The target is a haem-NO-binding protein from Rhodobacterales.

Target sequence: MKGVVFVELIRMAESVMGEEAVDDILESVDLESDGAFSVVGNYPCSELMALVDAFGTYLDAPVDALQAKFGHWMFARFVEGYPAFFEGKHDGFDMLDSIENEVHVEVRKLYPEVELPTFATERPGEGQLKMVYASERPLQHFCRGMLESCMDHFGHTYTVDMQESSAQGQHRAEFLVQKVA

Starting minibinder sequence: HREVVDRVIELLRNEQVEEAFRVAERYTRENPGMPPRLARAFFAVHDLPLMSDDDNTIEIAVDLLEAVR

Co-folded model of the target and the binder:
């Protein structure tokens, strides 16, 4: 995993539990990186999972809930940092469409075999969006967190039904989002 | 816009990735009327290293920036 993932996770953890608690946790976890991550570096996924487990233990929170919290945090950071990209969307469904259809499509045009998760969307009915997360990374709940923050950002009232499936190193989750009238 | 794109490319090529993020974020916040293609490209500079494990994420980000007008 790229070091930027770890840097952002640590920043979120500091915002929730404070720098001293995070420093203590980083010193207690046996990481090859020694808790010092460079945004350009590559680190084992096992080190990410070890950090998520340690933060979850401190917060008395399940791993899936902590991933969703990280998704909420990252979405807020992207909206704050890149408002010109996000302000052009009409509602939460348009926003959810845009990552795959406006950003990752351009990456795949240049690099058709790039290692990149998919966020396929469709509109099965009125007030409904279906999103399929598919990746080699087990970050379905991070995707759920970003989805939730996206809908909340536009002030929607909604429900989310999540159906997980995985096969042979591919993590897949299907989200059915329904706006509530 | 070309000057800021060249600045971000230079920073990425020098492995100053955090500074590249800060420059792209600051420009995006300060220029709400920027071309949509440029706004997408600057978002992608940050999104790509977060979402992809590809060894070439910096090179891909540079190529995306070189493609914008």
């Amino acid at each position: 995993m790229k070091g930027v993932v770890f840097v952002e996770l640590i920043r979120m953890a500091e915002s929730v539990m404070g720098e001293e608690a995070v420093d203590d946790i980083l010193e207690s976890v046996d990481l090859e990186s020694d808790g010092a991550f460079s945004v350009v570096g590559n680190y084992p996924c096992s080190e990410l999972m070890a950090l998520v487990d340690a933060f979850g233990t401190y917060l008395d929170a399940p791993v899936d809930a902590l991933q969703a919290k990280f998704g909420h945090w990252m979405f807020a950071r992207f909206v704050e940092g890149y408002p010109a990209f996000f302000e052009g969307k009409h509602d939460g469904f348009d926003m959810l469409d845009s990552i795959e259809n406006e950003v990752h499509v351009e990456v795949r045009k240049l690099y058709p075999e790039v290692e990149l998760p998919t966020f396929a969307t469709e509109r099965p009915g009125e007030g409904q969006l279906k999103m399929v997360y598919a990746s080699e990374r087990p970050l379905q709940h991070f995707c759920r967190g970003m989805l939730e923050s996206c809908m909340d950002h536009f002030g929607h009232t909604y429900t989310v039904d999540m159906q997980e499936s995985s096969a042979q190193g591919q993590h897949r989750a299907e989200f059915l989002v329904q706006k509530v009238a | 816009h070309r000057e800021v794109v060249d600045r971000v490319i230079e920073l990425l090529r020098n492995e100053q990735v955090e500074e590249a993020f800060r420059v792209a974020e600051r420009y995006t916040r300060e220029n709400p009327g920027m071309p949509p293609r440029l706004a997408r490209a600057f978002f992608a500079v940050h999104d790509l290293p977060l979402m992809s494990d590809d060894d070439n994420t910096i090179e891909i980000a540079v190529d995306l920036l070189e493609a914008v007008r």

All structures and binding changes described here are computed by a predictive model, and none is measured.

The first step makes the binder replacements R29→E + F43→Q, and the variant is predicted to associate far less readily than its parent, the starting design. In the parent, R29 on helix 2 rests against target P83, while F43 on helix 3 sits among target F78, Y82, F85, F86, I99 and V103. The variant cannot be placed reliably. Putting a polar amide into that hydrophobic pocket looks costly, but the charge reversal could also contribute.

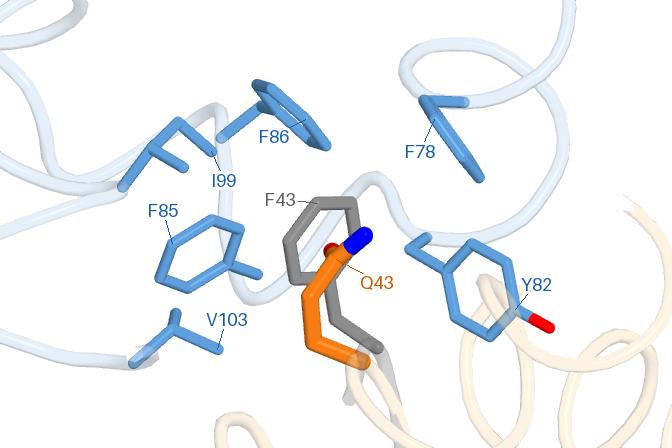
F43→Q laid onto the parent's pose among target F78, Y82, F85, F86, I99 and V103, with the old side chain gray, the new one orange and target residues blue. Here and below, any dashes link polar atoms that lie close in one sampled model; only those that persist from model to model count as bonds in the text.

Next, E25→Q on helix 2 is flagged as a large predicted loss of affinity. The parent's glutamate lies against target G81 and Y82; with glutamine, the model finds no convincing arrangement. The two side chains are nearly the same size, which suggests that the negative charge matters.

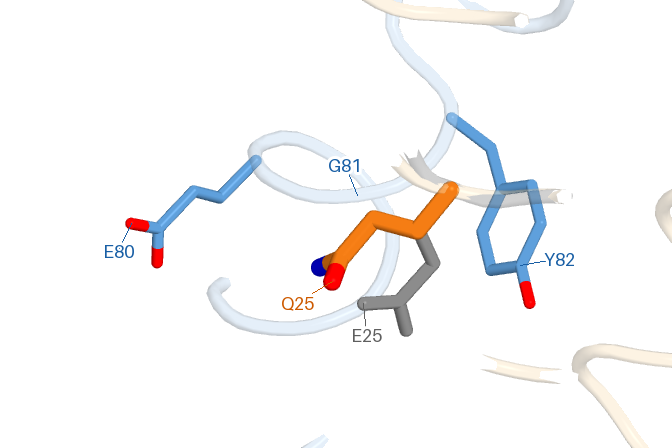
E25→Q superimposed on the parent's pose, near target E80, G81 and Y82.

With R29→Q alone, computed affinity comes out far behind the parent. The arginine touches target P83, and the variant has no dependable pose. One contact hardly explains so large a drop, but it does mean the first step's loss cannot be assigned to F43→Q alone.

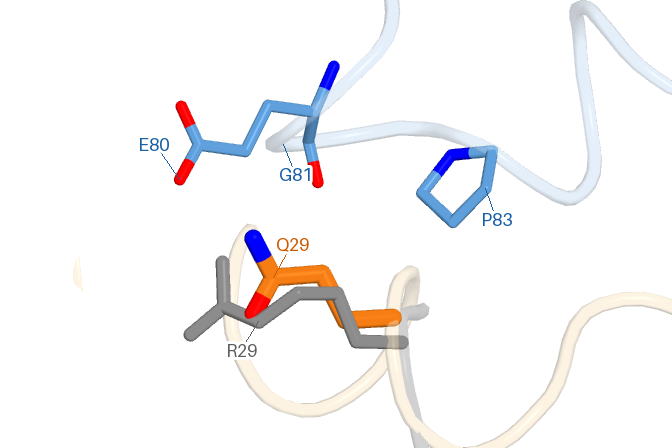
R29→Q laid onto the parent's pose, beside target E80, G81 and P83.

The binder with R40→T, on helix 3, is predicted to be a much weaker hit than the parent. R40 lies along target F85 and E102, and the docking becomes uncertain with threonine. In this parent, the long side chain may supply support that the interface cannot spare.

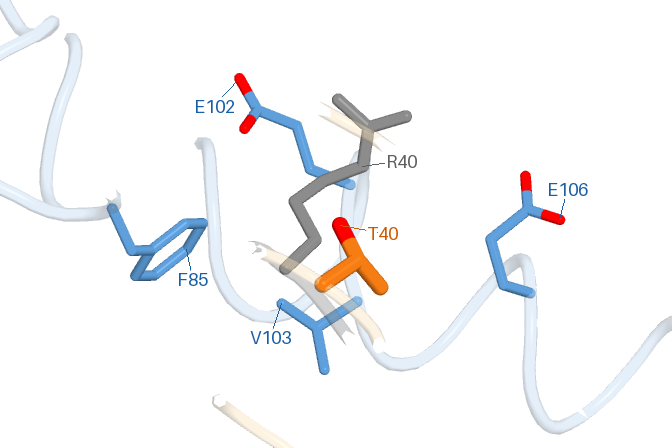
R40→T overlaid on the parent's pose, with target F85, E102, V103 and E106.

S52→Y + E59→W is a large loss for modelled binding. Binder S52, in the loop after helix 3, hydrogen-bonds to the backbone of target E115, and E59 on helix 4 only grazes target Y111. Tyrosine may be too bulky to keep the serine's bond, but with two replacements and no trustworthy pose, the cause stays open.

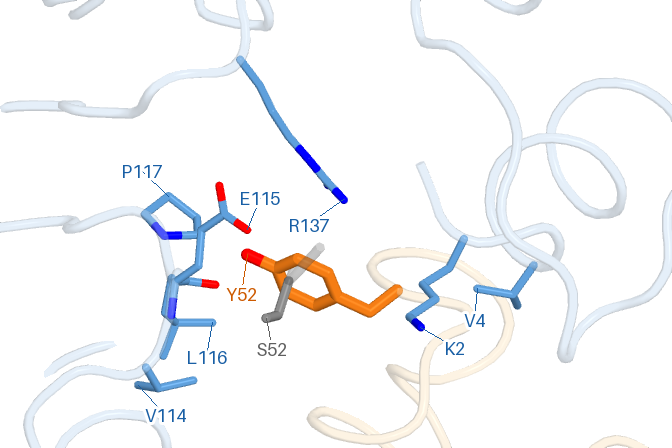
S52→Y laid onto the parent's pose, near target K2, E115, L116 and R137.

The L64→V variant is expected to associate far less readily than the parent. L64, on helix 4, reaches target L110, whereas the variant has no well-defined placement. Valine is shorter and less comfortable in a helix, and either property might unsettle this parent's hold.

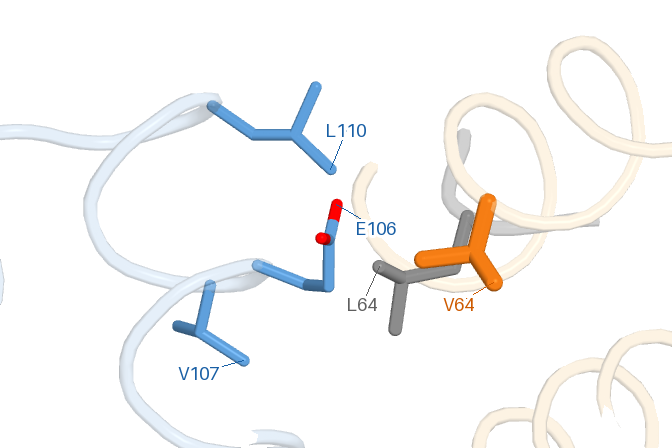
L64→V with target E106, V107 and L110.

For A39→M + S52→K, the prediction flags a large affinity loss. Binder A39 on helix 3 fits against target A84 and F85, and S52 makes its bond to the target E115 backbone. Both replacements lengthen small side chains, so crowding is plausible, though there is no reliable complex in which to check. The starting design remains the parent.

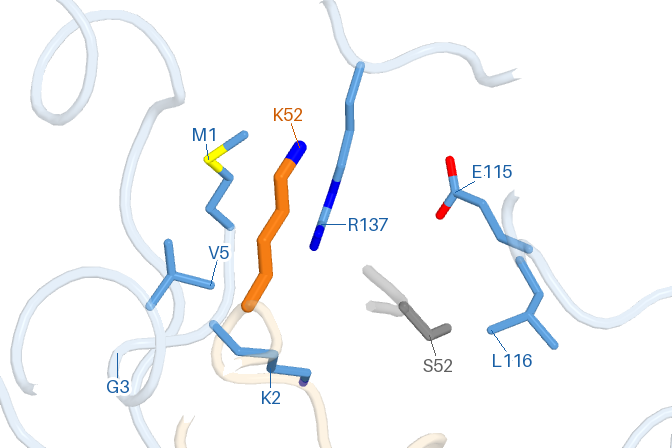
S52→K superimposed on the parent's pose, near target M1, K2, E115, L116 and R137.

The predicted affinity of D47→Y, on helix 3, comes out ahead of the parent. The aspartate offers only a hydrogen bond to target H104. Tyrosine keeps a bond to that histidine and also packs against it and target I99 and V103. The likely advantage is a side chain that serves a polar partner while covering the hydrophobic surface beside it. Elsewhere, binder R40 gains a salt bridge to target E102 and contact with V103, and binder D53 bonds to the target M1 backbone, while binder M51 leaves target M146. This variant becomes the parent.

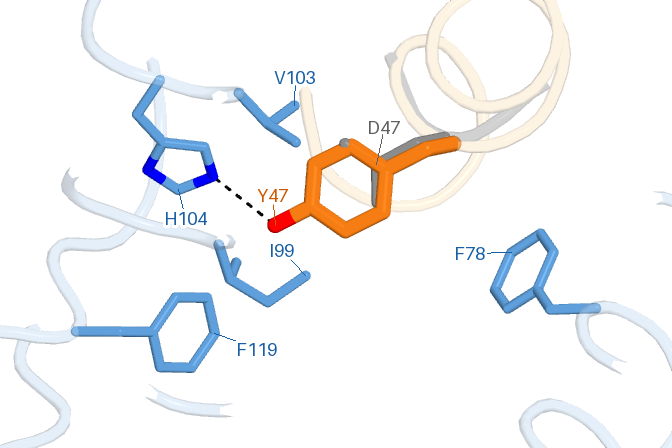
D47→Y among target F78, I99, V103, H104 and F119.

On this background, the binder with R40→T is predicted to be a comparable hit to the parent. Threonine still touches target F85 and V103 but gives up the E102 salt bridge. The same replacement is very costly in the starting design, so Y47 seems to make the interface less dependent on this arginine. The parent keeps R40.

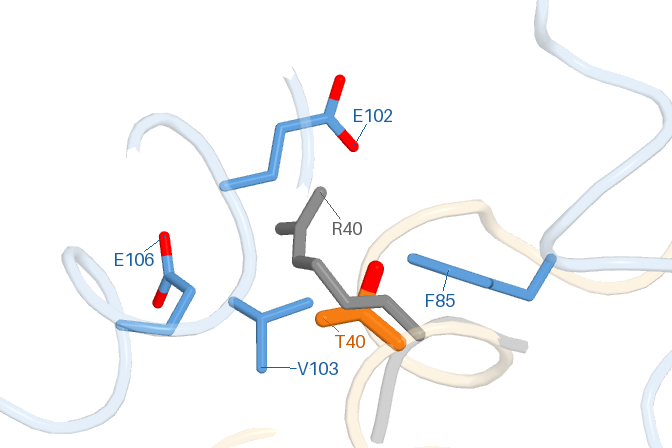
R40→T beside target F85, E102, V103 and E106.

A24→L + M51→Q is computed to be about neutral for binding. On helix 2, leucine turns a glancing contact with target Y82 into real packing. At the end of helix 3, glutamine keeps the backbone hydrogen bond to target R137 but exchanges target F119 and F142 for P117. Binder F21, T28 and R40 also lose contact with target V4, A84 and V103, respectively. Gains and losses may cancel, and neither replacement is kept.

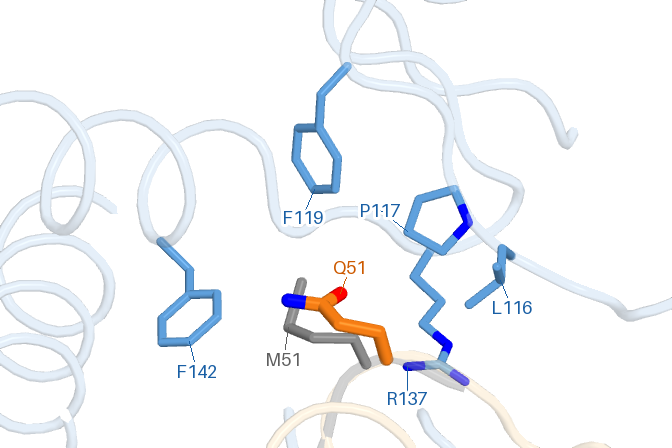
M51→Q with target L116, P117, F119, R137 and F142.

The H1→P + P49→F variant is predicted to associate more readily than the parent. The binder's first residue makes no lasting target contact in either form. Position 49 on helix 3 meets target V4 before and after, but phenylalanine offers more hydrophobic surface, and removing a proline may let the helix settle differently. Nearby, binder M51 and S52 pick up target P117 and L116, respectively. Binder R40 loses target V103, L48 loses target V107, and H46 loses its bond to target E8. F49 is the easier explanation, though it is not tested alone. Both replacements pass into the new parent.

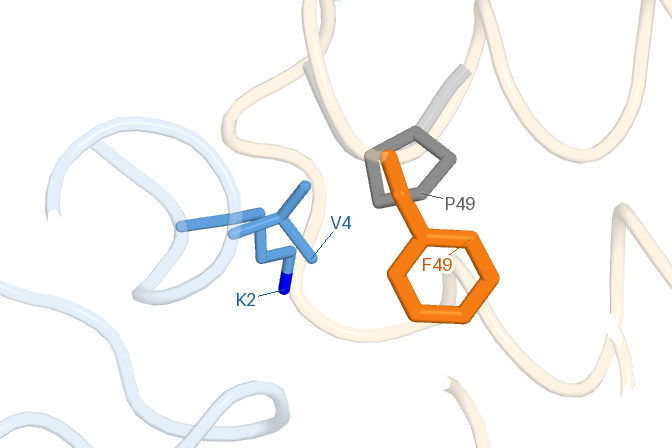
P49→F beside target K2 and V4.

A39→L + R40→K registers as probably making no difference to predicted affinity. Leucine occupies alanine's place against target A84 and F85, so this position can take some bulk, at least in this parent. Lysine retains target F85 and the salt bridge that R40 now makes to E106, but not the one to E102. A few other contacts shift, including loss of binder F49's packing against target V4. The parent stands.

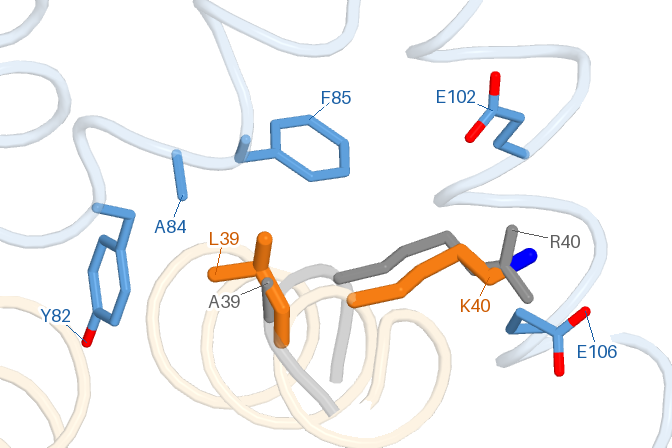
A39→L and R40→K with target Y82, A84, F85, E102 and E106.

With F21→V + F43→W, modelled affinity falls behind the parent. On helix 2, valine loses the phenylalanine's contact with target V4 and only brushes target R77 and Y82. Tryptophan meets the same pocket residues as F43, while contacts elsewhere rearrange in both directions. Either lost packing at position 21 or a tighter fit at 43 could be responsible.

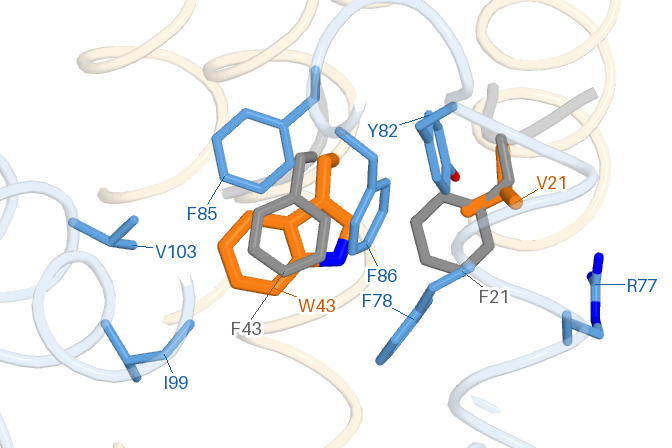
F21→V and F43→W with target R77, F78, Y82, F85, F86, I99 and V103.

The binder carrying R29→Y + R40→L is a comparable hit to the parent in the prediction. By now R29 only skims target E80 and G81, and tyrosine finds no consistent partner. Leucine at 40 stays against target F85 and E106 without either salt bridge, suggesting that nonpolar contact is enough there in this background. The pair is not carried forward.

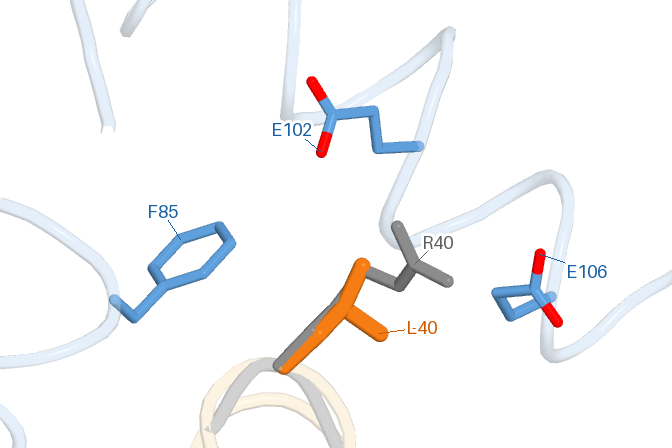
R40→L beside target F85, E102 and E106.

E25→W + F49→I is a predicted loss for binding. Tryptophan lies against target E80, G81 and Y82 and hydrogen-bonds to Y82, but forfeits the salt bridge that E25 makes to target R77 in this parent. Isoleucine scarcely reaches target K2 and V4, and binder M51 and S52 let go of target P117 and L116. A cost for removing the charge would agree with E25→Q, although losing the ring at 49 may matter as much.

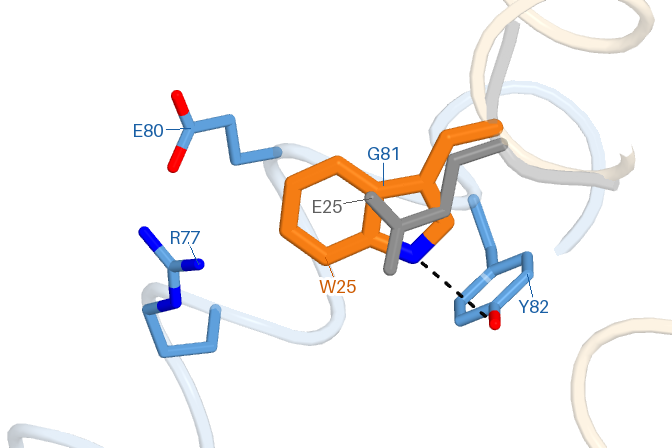
E25→W with target R77, E80, G81 and Y82.

Tried on the present parent, L64→V gives a variant expected to associate about as readily. Leucine packs against target E106, V107 and L110, while valine makes only faint contact with the last two. Binder L48 regains target V107 and binder D54 engages target E115, though S52 loses target L116. As with R40→T, a better-anchored interface appears to absorb a change that the starting design cannot. L64 stays.

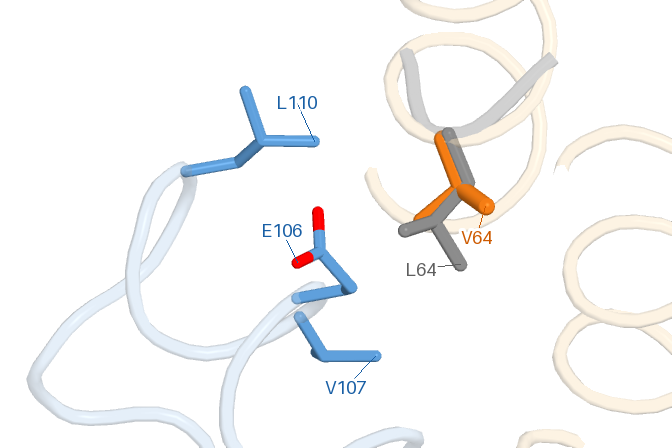
L64→V facing target E106, V107 and L110.

R40→K by itself is flagged as leaving predicted affinity about where it is. Lysine again holds target F85 and the E106 salt bridge while dropping E102. Together with the threonine and leucine variants, this suggests that the bridge to target E102 is dispensable once the binder has Y47. The parent is unchanged.

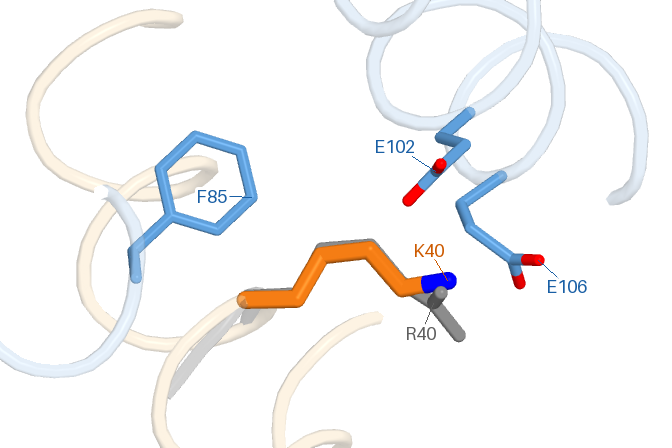
R40→K near target F85, E102 and E106.

The computed affinity of A24→S + L50→R comes out far behind the parent. Serine adds a hydrogen bond to target Y82, which alanine hardly reaches. L50 on helix 3 nestles against target V5, M74 and F78; arginine keeps the latter two, trades V5 for V4 and forms a salt bridge with target E8. Binder F49 and S52 lose target V4 and L116. The new polar bonds probably cannot repay the cost of bringing a charge into a hydrophobic site, although the serine's share is not separated.

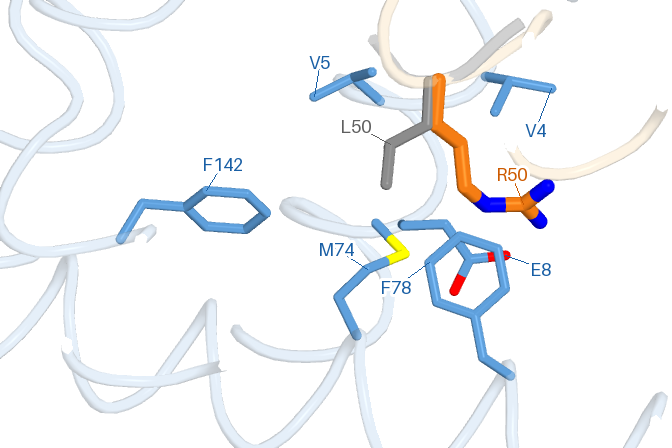
L50→R among target V4, V5, E8, M74, F78 and F142.

The best design overall carries H1→P + D47→Y + P49→F. It is predicted to bind far better than the start, and its interface is modelled with confidence.

Final sequence: PREVVDRVIELLRNEQVEEAFRVAERYTRENPGMPPRLARAFFAVHYLFLMSDDDNTIEIAVDLLEAVR

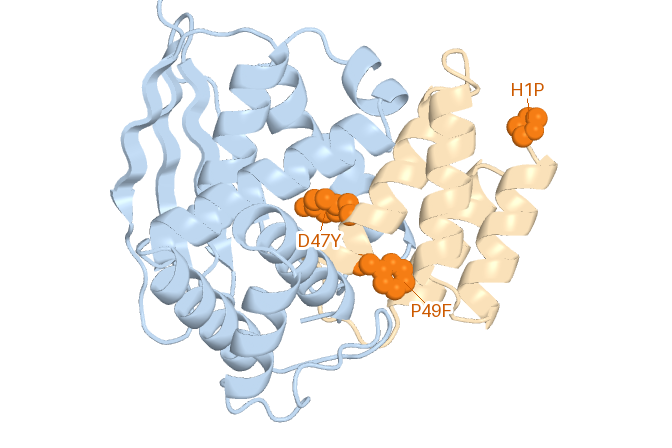
The whole final complex, with the target pale blue, the binder pale orange, and the side chains from H1→P, D47→Y and P49→F as orange spheres.

For this target, the predictions favor a binder whose helix 3 presents a largely hydrophobic face. Binder F43 fills the aromatic pocket around target F78, Y82 and F85, and binder L50 covers target V5, M74 and F78. The clearest lesson is position 47, where tyrosine both packs against target I99 and V103 and hydrogen-bonds to H104. Phenylalanine at 49, against target V4, is also favored, though it arrives together with P1.

Around that core, the predictions favor keeping an acid at binder position 25 near target R77, a ring at 21 against target V4, and a small hydrogen-bond donor at 52 for the target E115 backbone. They argue against polar or charged side chains at 43 and 50 and against bulk at 52, with the caution that the evidence for 21, 43, 50 and 52 comes from paired replacements. Binder positions 29, 40 and 64 are sensitive in the starting design and tolerant in the improved ones, so they are best left alone until the central packing is in place.